Side-chain changes in a minibinder against a bacterial DUF2171 protein

The target is a bacterial protein containing a DUF2171 domain, and the sequence used here may be one domain of a longer chain.

Target sequence: MVDVSQIKEHAEVIGADGVHVGTVDHVDGDRIKLTKNDSPSTEDGQGAKHHYLPVGLVAAVEGDTVRLSATAQNAQDLFEEDE

The binder is a helical miniprotein of 75 residues.

Starting binder sequence: SLSPEEVARRLAGAKTAEDQLRVARELLREAGRRDPIIARALRIFIEDIGALLGIPPMAGPALEFRMIYRKIARR

This is the structural model for those sequences.
């Protein structure tokens, strides 16, 4: 089990394949909230939404990098959005 | 036929990345064409194990499989 206290604000999140997924905004309970800067904006002019990943998807925390156990693309398919 | 609960249970028993991959491939063969949603989820799951390059084991294999399965099954 990965120690969630090691996940720092502004840590880079990469997929299992090393591809950038996003940047940590903060840990919210058992989920990691990603910053809006890594989310696409909508065409209606509203800002991007925050995406969330469960901490159980984290394979390793390596300093300022969080590596997931899914590839970047598969992790993006599993994102949860603000609700 | 397989259930997602049985798949998750068998994957949870695999502790090394090599065992996780071996068990997932075995389950994929068992699922075959009879269990297409499980087979599709297992192919995605195997891709993720392969991308880890076998260095760390997947920390939450049951969790990750269930997330993939639910996304595909929309339940």
């Amino acid at each position: 089990m990965v120690d969630v206290s090691q996940i720092k604000e502004h840590a880079e999140v990469i997929g299992a394949d090393g591809v950038h997924v996003g940047t940590v905004d903060h840990v919210d309970g058992d989920r990691i909230k990603l910053t809006k800067n890594d989310s696409p904006s909508t065409e209606d002019g509203q800002g991007a939404k925050h995406h969330y990943l469960p901490v159980g998807l984290v394979a390793a925390v390596e300093g300022d990098t969080v590596r997931l156990s899914a590839t970047a693309q598969n992790a993006q398919d599993l994102f949860e959005e603000d609700e | 036929s397989l259930s997602p609960e049985e798949v998750a249970r068998r994957l949870a028993g695999a502790k090394t990345a090599e065992d996780q991959l071996r068990v997932a491939r075995e389950l994929l063969r068992e699922a075959g064409r009879r269990d297409p949603i499980i087979a599709r989820a297992l192919r995605i799951f195997i891709e993720d194990i392969g991308a880890l390059l076998g260095i760390p084991p997947m920390a939450g294999p049951a969790l990750e499989f269930r997330m993939i399965y639910r996304k595909i099954a929309r339940r």

The site on the target combines loop residues, including Ala16, Asp17 and Ser69 through Thr71, with strand residues such as Pro54, Ala59 and Arg67 and the helical residues Gly56, Leu57, Asn74, Asp77 and Leu78. The binder faces it with its third and fourth helices and the loop between them. All structures and outcomes here are computational predictions, with no experimental test behind them. Each variant is made from and compared with the current lead, initially the starting design, and mutations always refer to the binder.

Variant 1. E64Q leaves predicted affinity about the same. On the fourth helix, binder Glu64 lies against target Leu57 and Ser69 and hydrogen-bonds to the serine. Glutamine keeps these contacts and adds a bond to the Ser69 backbone, suggesting that the negative charge is dispensable. The starting design remains the lead.

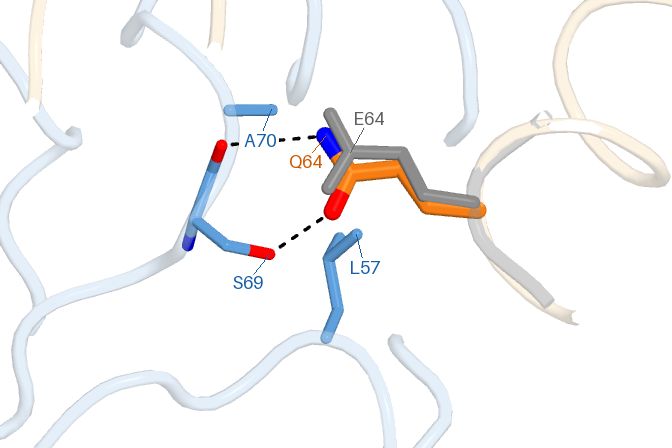
E64Q near target Leu57, Ser69 and Ala70, with the old side chain in gray, the new one in orange and target residues in blue. Dashes in these pictures mark polar contacts in a single prediction; some don't hold up in repeat predictions, and the text doesn't count them.

Variant 2. D48T, L63T and E64L together cause a large predicted loss. In the lead, Asp48 on the third helix rests against target Ala70 and Asn74 and hydrogen-bonds to Asn74 and the Thr71 backbone, while Leu63 covers target Gly56. The mutations shorten both side chains and remove the polar group at 64. No reliable complex is modelled, and the loss cannot be divided among them.

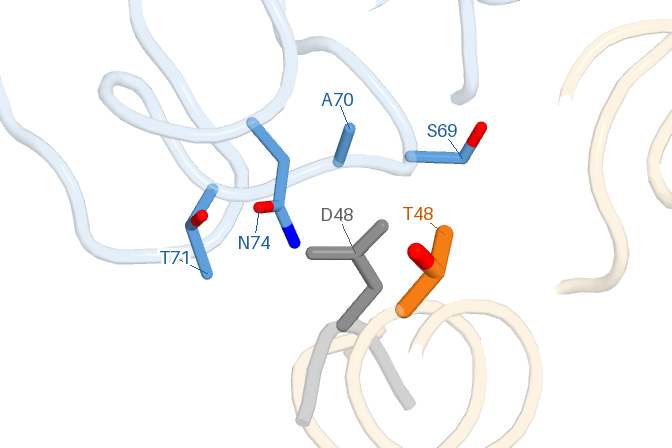
D48T beside target Ser69, Ala70, Thr71 and Asn74.

Variant 3. With L52E, predicted affinity is much lower. Binder Leu52, on the third helix, sits against target Ala16 and Ser69. The variant has no dependable placement on the target, but a likely explanation is that glutamate must shed water to occupy this spot and finds no compensating charge.

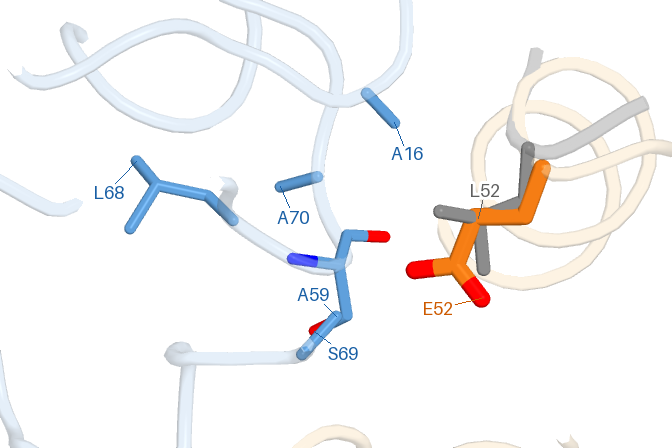
L52E among target Ala16, Ala59, Leu68, Ser69 and Ala70.

Variant 4. The combination E64Q, M67A and I68A is computed to be strongly unfavorable. In the lead's fourth helix, Met67 touches target Pro54 and Leu78, and Ile68 also meets Leu78. The binding arrangement becomes uncertain. Since E64Q alone is neutral, the loss probably comes from one or both alanines being too small to cover this hydrophobic patch.

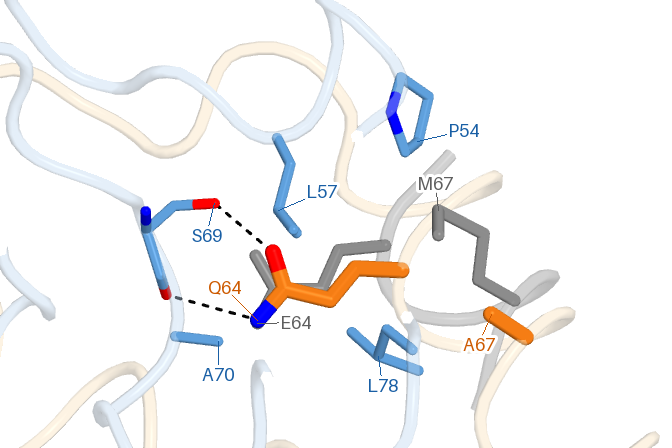
E64Q and M67A with target Pro54, Leu57, Ser69, Ala70 and Leu78.

Variant 5. L52F is predicted to be harmful, though less so than L52E. Phenylalanine preserves the hydrophobic character of the side chain facing target Ala16 and Ser69, yet yields no trustworthy complex. Shape seems to matter as well as polarity, and the rigid ring may fit poorly where leucine sits.

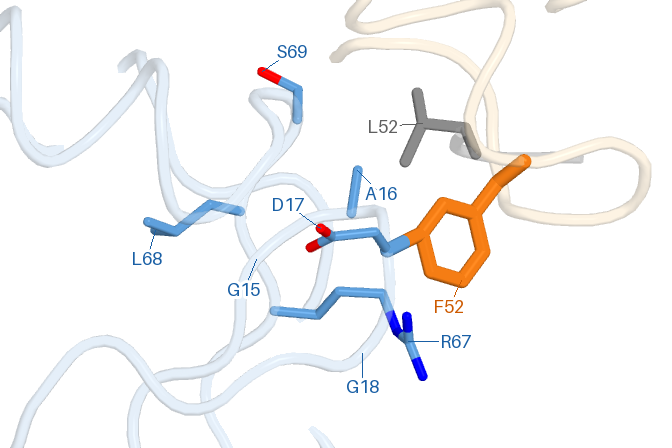
L52F near target Gly15 through Gly18 and Arg67 through Ser69.

Variant 6. E64L on its own lowers predicted affinity. Leucine could in principle lie against target Leu57, but it cannot hydrogen-bond to Ser69, and the binder's position is no longer well defined. Because glutamine is tolerated here, the results suggest a need for a polar, hydrogen-bonding tip, charged or not.

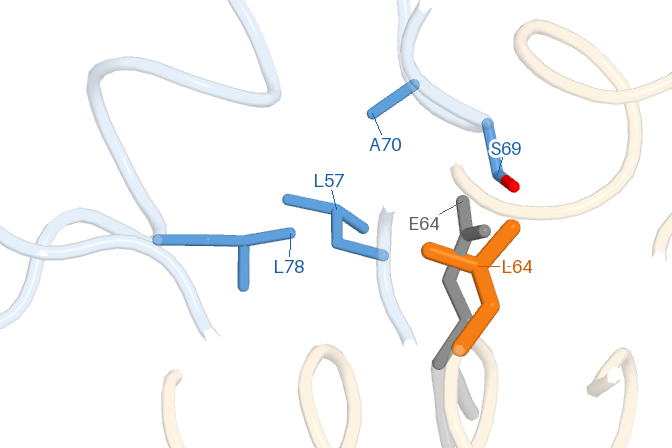
E64L alongside target Leu57, Ser69, Ala70 and Leu78.

Variant 7. For I44V, L52F and E64A, the result is a large predicted loss. Binder Ile44, on the third helix, only grazes target Asn74 in the lead. Alanine at 64 gives up the side-chain bond to target Ser69, and L52F is already unfavorable alone. The drop exceeds that of L52F, but the uncertain structure does not show which added mutation matters.

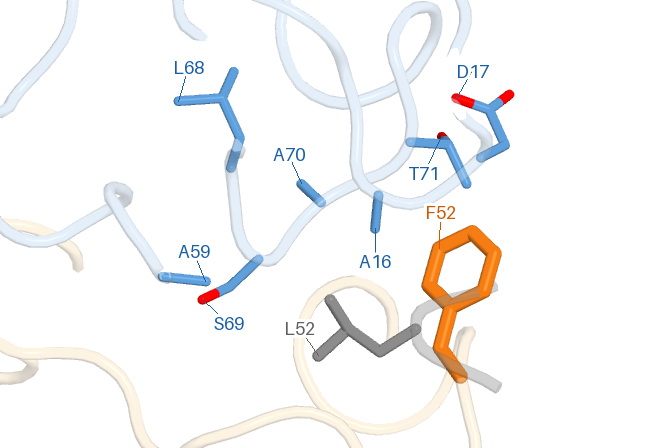
L52F with target Ala16, Asp17, Ala59 and Leu68 through Thr71.

Variant 8. L52D, G60L and K71N are together predicted to be very harmful. In the lead, loop residue Gly60 brushes target Gly56, and Lys71 on the fourth helix hydrogen-bonds to the backbone of target Asp77. Asparagine may be too short for that bond, while aspartate at 52 probably shares glutamate's difficulty. No credible binding mode emerges, and none of these mutations is isolated.

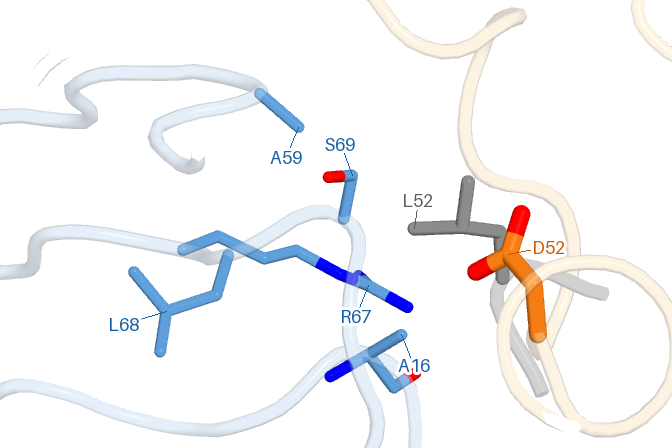
L52D near target Ala16, Ala59, Arg67, Leu68 and Ser69.

Variant 9. G60D brings a large predicted gain. Where glycine made only glancing contact, aspartate rests against target Gly56, and binder Met67 gains a contact with target Leu57. Aspartate may also steady the loop just ahead of the fourth helix, helping that helix settle onto the target. No new salt bridge is seen to explain the gain. This variant becomes the current lead.

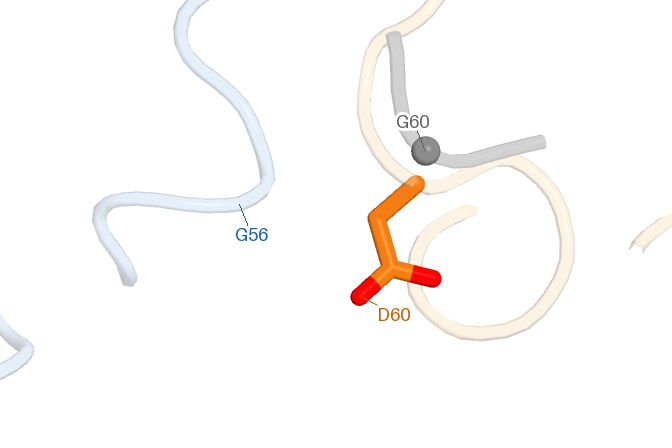
G60D next to target Gly56.

Variant 10. Predicted affinity falls sharply with E47H, A51I and P57W. On the lead's third helix, Glu47 hydrogen-bonds to target Asn74 and Ala51 fits against target Ala16 and Asp17. In the loop, Pro57 just reaches target Ala59. All the replacements are bulkier, so crowding is plausible, as is loss of the Asn74 bond, but the modelled complex is too uncertain to tell.

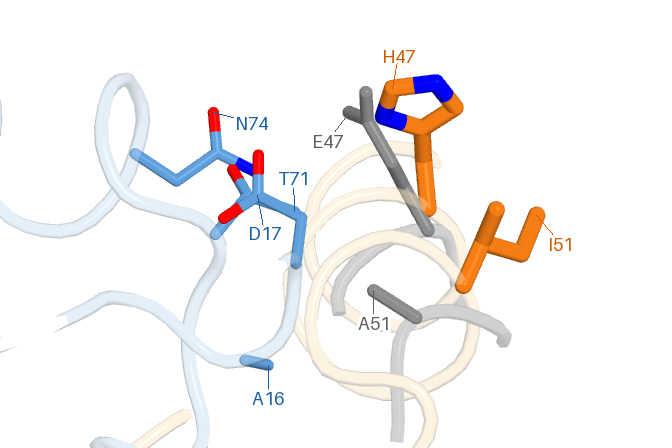
A51I and E47H, laid onto the earlier design's pose, with target Ala16, Asp17, Thr71 and Asn74.

Variant 11. D48N, D60N and E64Q produce a large predicted loss. Each turns a carboxylate into an amide of similar size, and the binder no longer docks convincingly. E64Q was tolerated earlier, which points toward Asp48, with its bonds to target Thr71 and Asn74, or Asp60, against target Gly56. An amide trades an accepting oxygen for a donor, so similar shape need not preserve hydrogen bonding.

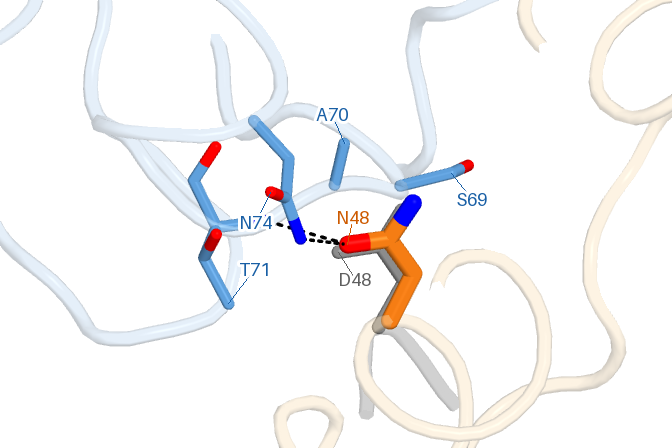
D48N beside target Ser69, Ala70, Thr71 and Asn74.

Variant 12. G50M is computed to be unfavorable. At this position on the third helix, neither glycine nor methionine makes a lasting contact with the target. The contacts do not explain the loss.

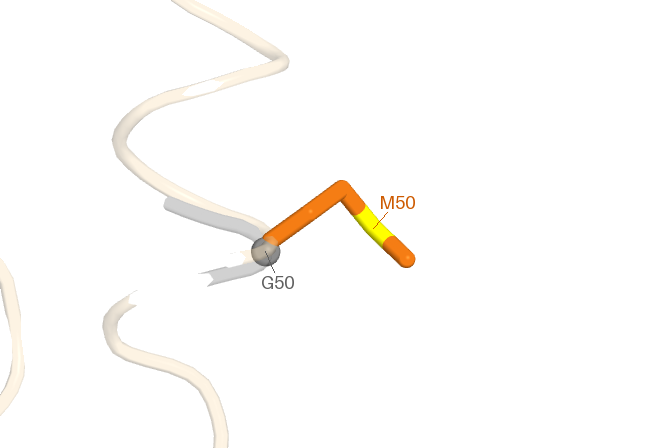
G50M, with no target residue close enough to be drawn.

Variant 13. With A51R, I55T and M58K, predicted affinity is far lower. Arg51 lies against target Thr71, abandoning alanine's contacts with Ala16 and Asp17. In the loop, Thr55 only skims target Arg67, on which isoleucine rested, while Lys58 keeps methionine's contact with target Ser69 and adds a bond to its backbone. Elsewhere, binder Glu47 loses its bond to Asn74, and binder Glu64 its packing against Ser69. The new bond apparently cannot offset this wider disturbance.

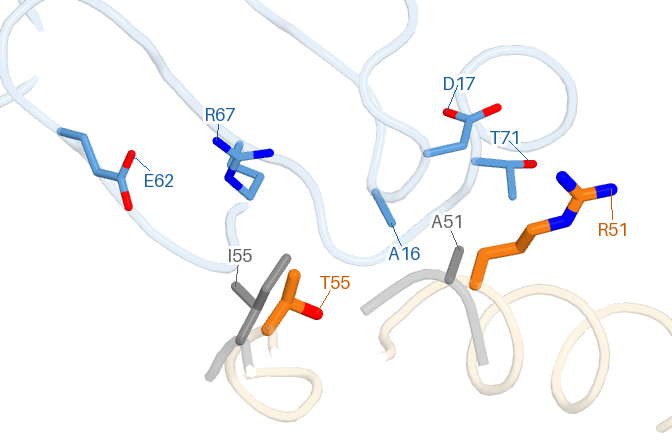
A51R and I55T with target Ala16, Asp17, Glu62, Arg67 and Thr71.

Variant 14. E64Q, now in the presence of Asp60, is predicted to be harmless but no real help. Glutamine again keeps the contacts with target Leu57 and Ser69 and adds a bond to the serine backbone. An extra modelled hydrogen bond need not mean higher predicted affinity, and the current lead stands.

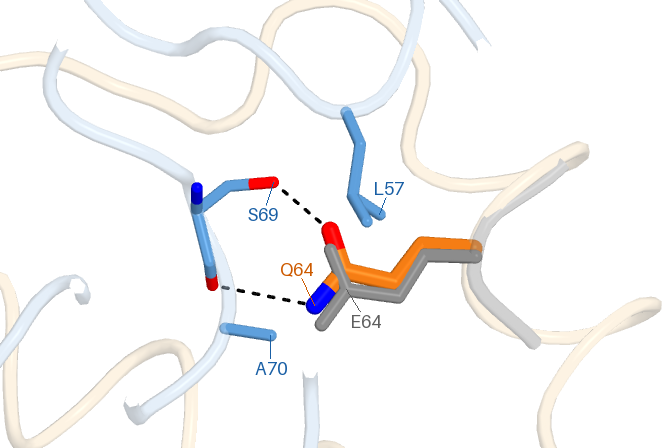
E64Q near target Leu57, Ser69 and Ala70.

Variant 15. L52F, P57I and I68F are jointly computed to be highly unfavorable. The aromatic rings replace aliphatic side chains that face target Ala16 and Ser69 at position 52 and target Leu78 at position 68, while the loop loses a rigid proline. No convincing complex results. L52F may well contribute, given its earlier result, but the other effects are unresolved.

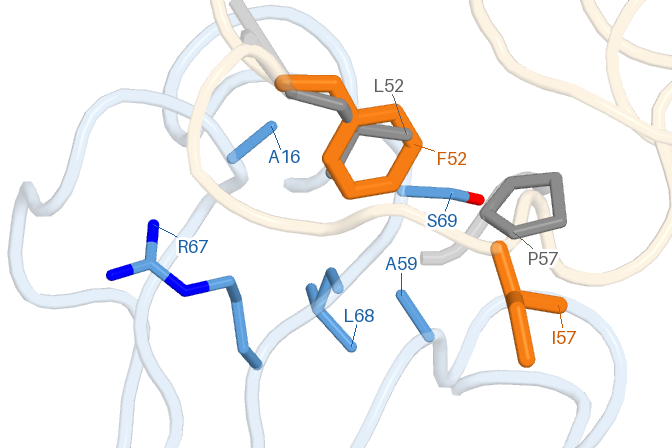
L52F and P57I with target Ala16, Ala59, Arg67, Leu68 and Ser69.

Variant 16. G50M, P56E and E64Q together raise predicted affinity. In the loop, Pro56 lay against target Ala59, whereas Glu56 meets target Ala60 and approaches the like charge of target Glu62. Gln64 touches target Leu57 and Ser69, now hydrogen-bonding only to the serine backbone, and Met50 still has no steady target contact. G50M alone was unfavorable and E64Q neutral, so the gain may involve P56E or an interplay among the mutations, but P56E is never tested alone. This variant becomes the current lead, carrying all three forward.

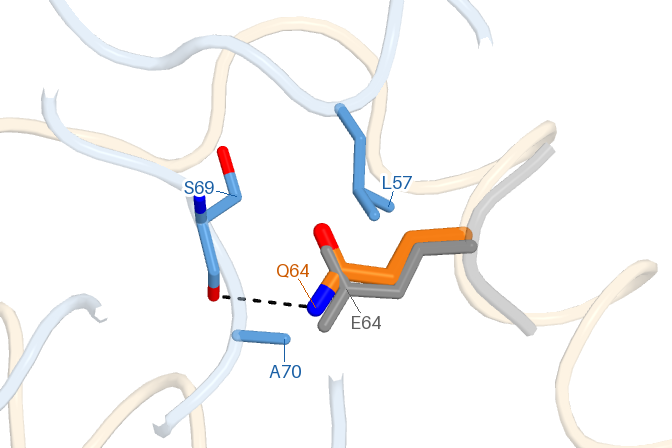
E64Q with target Leu57, Ser69 and Ala70.

Variant 17. F45L makes little difference to predicted affinity. Neither side chain at this third-helix position consistently touches the target. Binder Glu56 shifts from target Ala60 to Ala59, and binder Leu63 loses a contact with target Pro54, rearrangements that appear to be tolerated. The mutation is not kept.

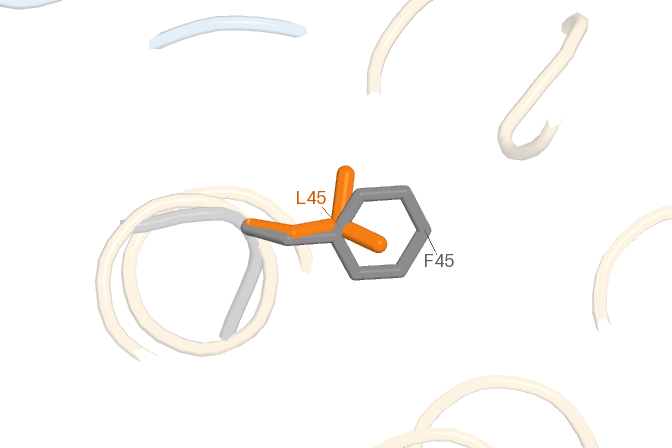
F45L, with no target residue near enough to be drawn.

Variant 18. A large predicted loss follows R40E, D48N and E56P. Arg40, on the third helix, has no stable target contact in the lead, and E56P restores the original proline. D48N again alters the group bonded to target Thr71 and Asn74, and again no reliable complex forms. This recurrence casts suspicion on the change at 48 without isolating it.

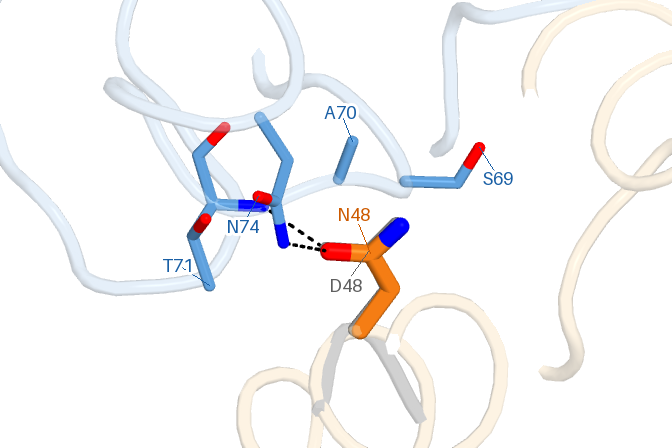
D48N among target Ser69, Ala70, Thr71 and Asn74.

Variant 19. A51I, L52T and M58H are predicted to be strongly harmful as a set. They add bulk against target Ala16 and Asp17, shorten the neighboring leucine, and exchange the flexible methionine on target Ser69 for a ring. A poorer fit is a reasonable inference, though the binder's placement is too doubtful to show it.

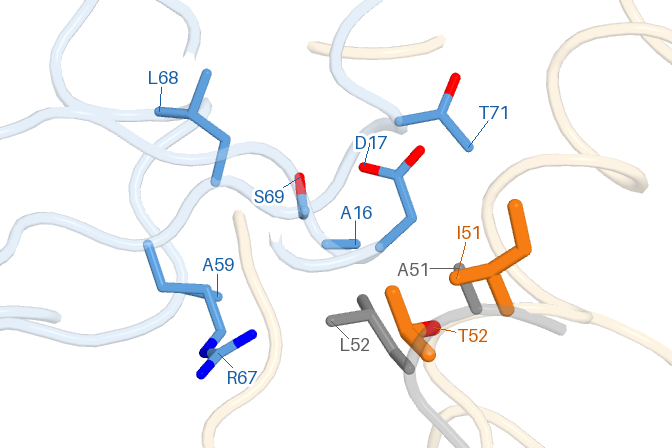
A51I and L52T with target Ala16, Asp17, Ala59, Arg67 through Ser69 and Thr71.

The best design overall is variant 16, which carries G50M, P56E, G60D and E64Q. Its predicted affinity is much higher than that of the starting design, and its interface is modelled with confidence.

Final binder sequence: SLSPEEVARRLAGAKTAEDQLRVARELLREAGRRDPIIARALRIFIEDIMALLGIEPMADPALQFRMIYRKIARR

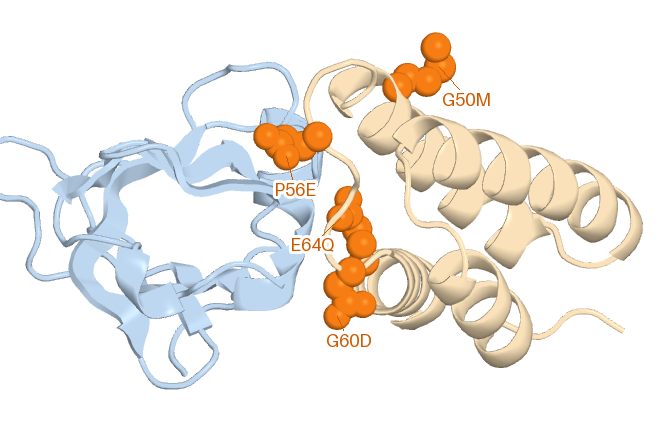
The whole final complex, with the target in pale blue, the binder in pale orange and side chains that differ from the start as orange spheres.

For this target, the predictions favor close packing supported by well-placed hydrogen bonds. The clearest evidence comes from single mutations. Binder position 52 prefers leucine against target Ala16 and Ser69, position 60 does much better with aspartate than glycine against target Gly56, and position 64 accepts glutamate or glutamine, either of which can hydrogen-bond to target Ser69.

Support for the other positions comes from modelled contacts and combined mutations, so it is less direct. It favors binder Glu47 and Asp48 as hydrogen-bonding partners for target Asn74, with Asp48 also reaching the Thr71 backbone, and a small residue at 51 against target Ala16 and Asp17. Hydrophobic Leu63, Met67 and Ile68 cover the patch formed by target Pro54, Gly56, Leu57 and Leu78. Binder Ile55 and Met58 rest on target Arg67 and Ser69, respectively, and the long Lys71 reaches the target Asp77 backbone. Binder Glu56 and Met50 are supported only as part of their combination with Gln64.

The predictions argue against an acidic or aromatic residue at 52, leucine at 64 and G50M by itself. More tentatively, they discourage replacing Asp48, enlarging Ala51 or trimming Met67 and Ile68 to alanine.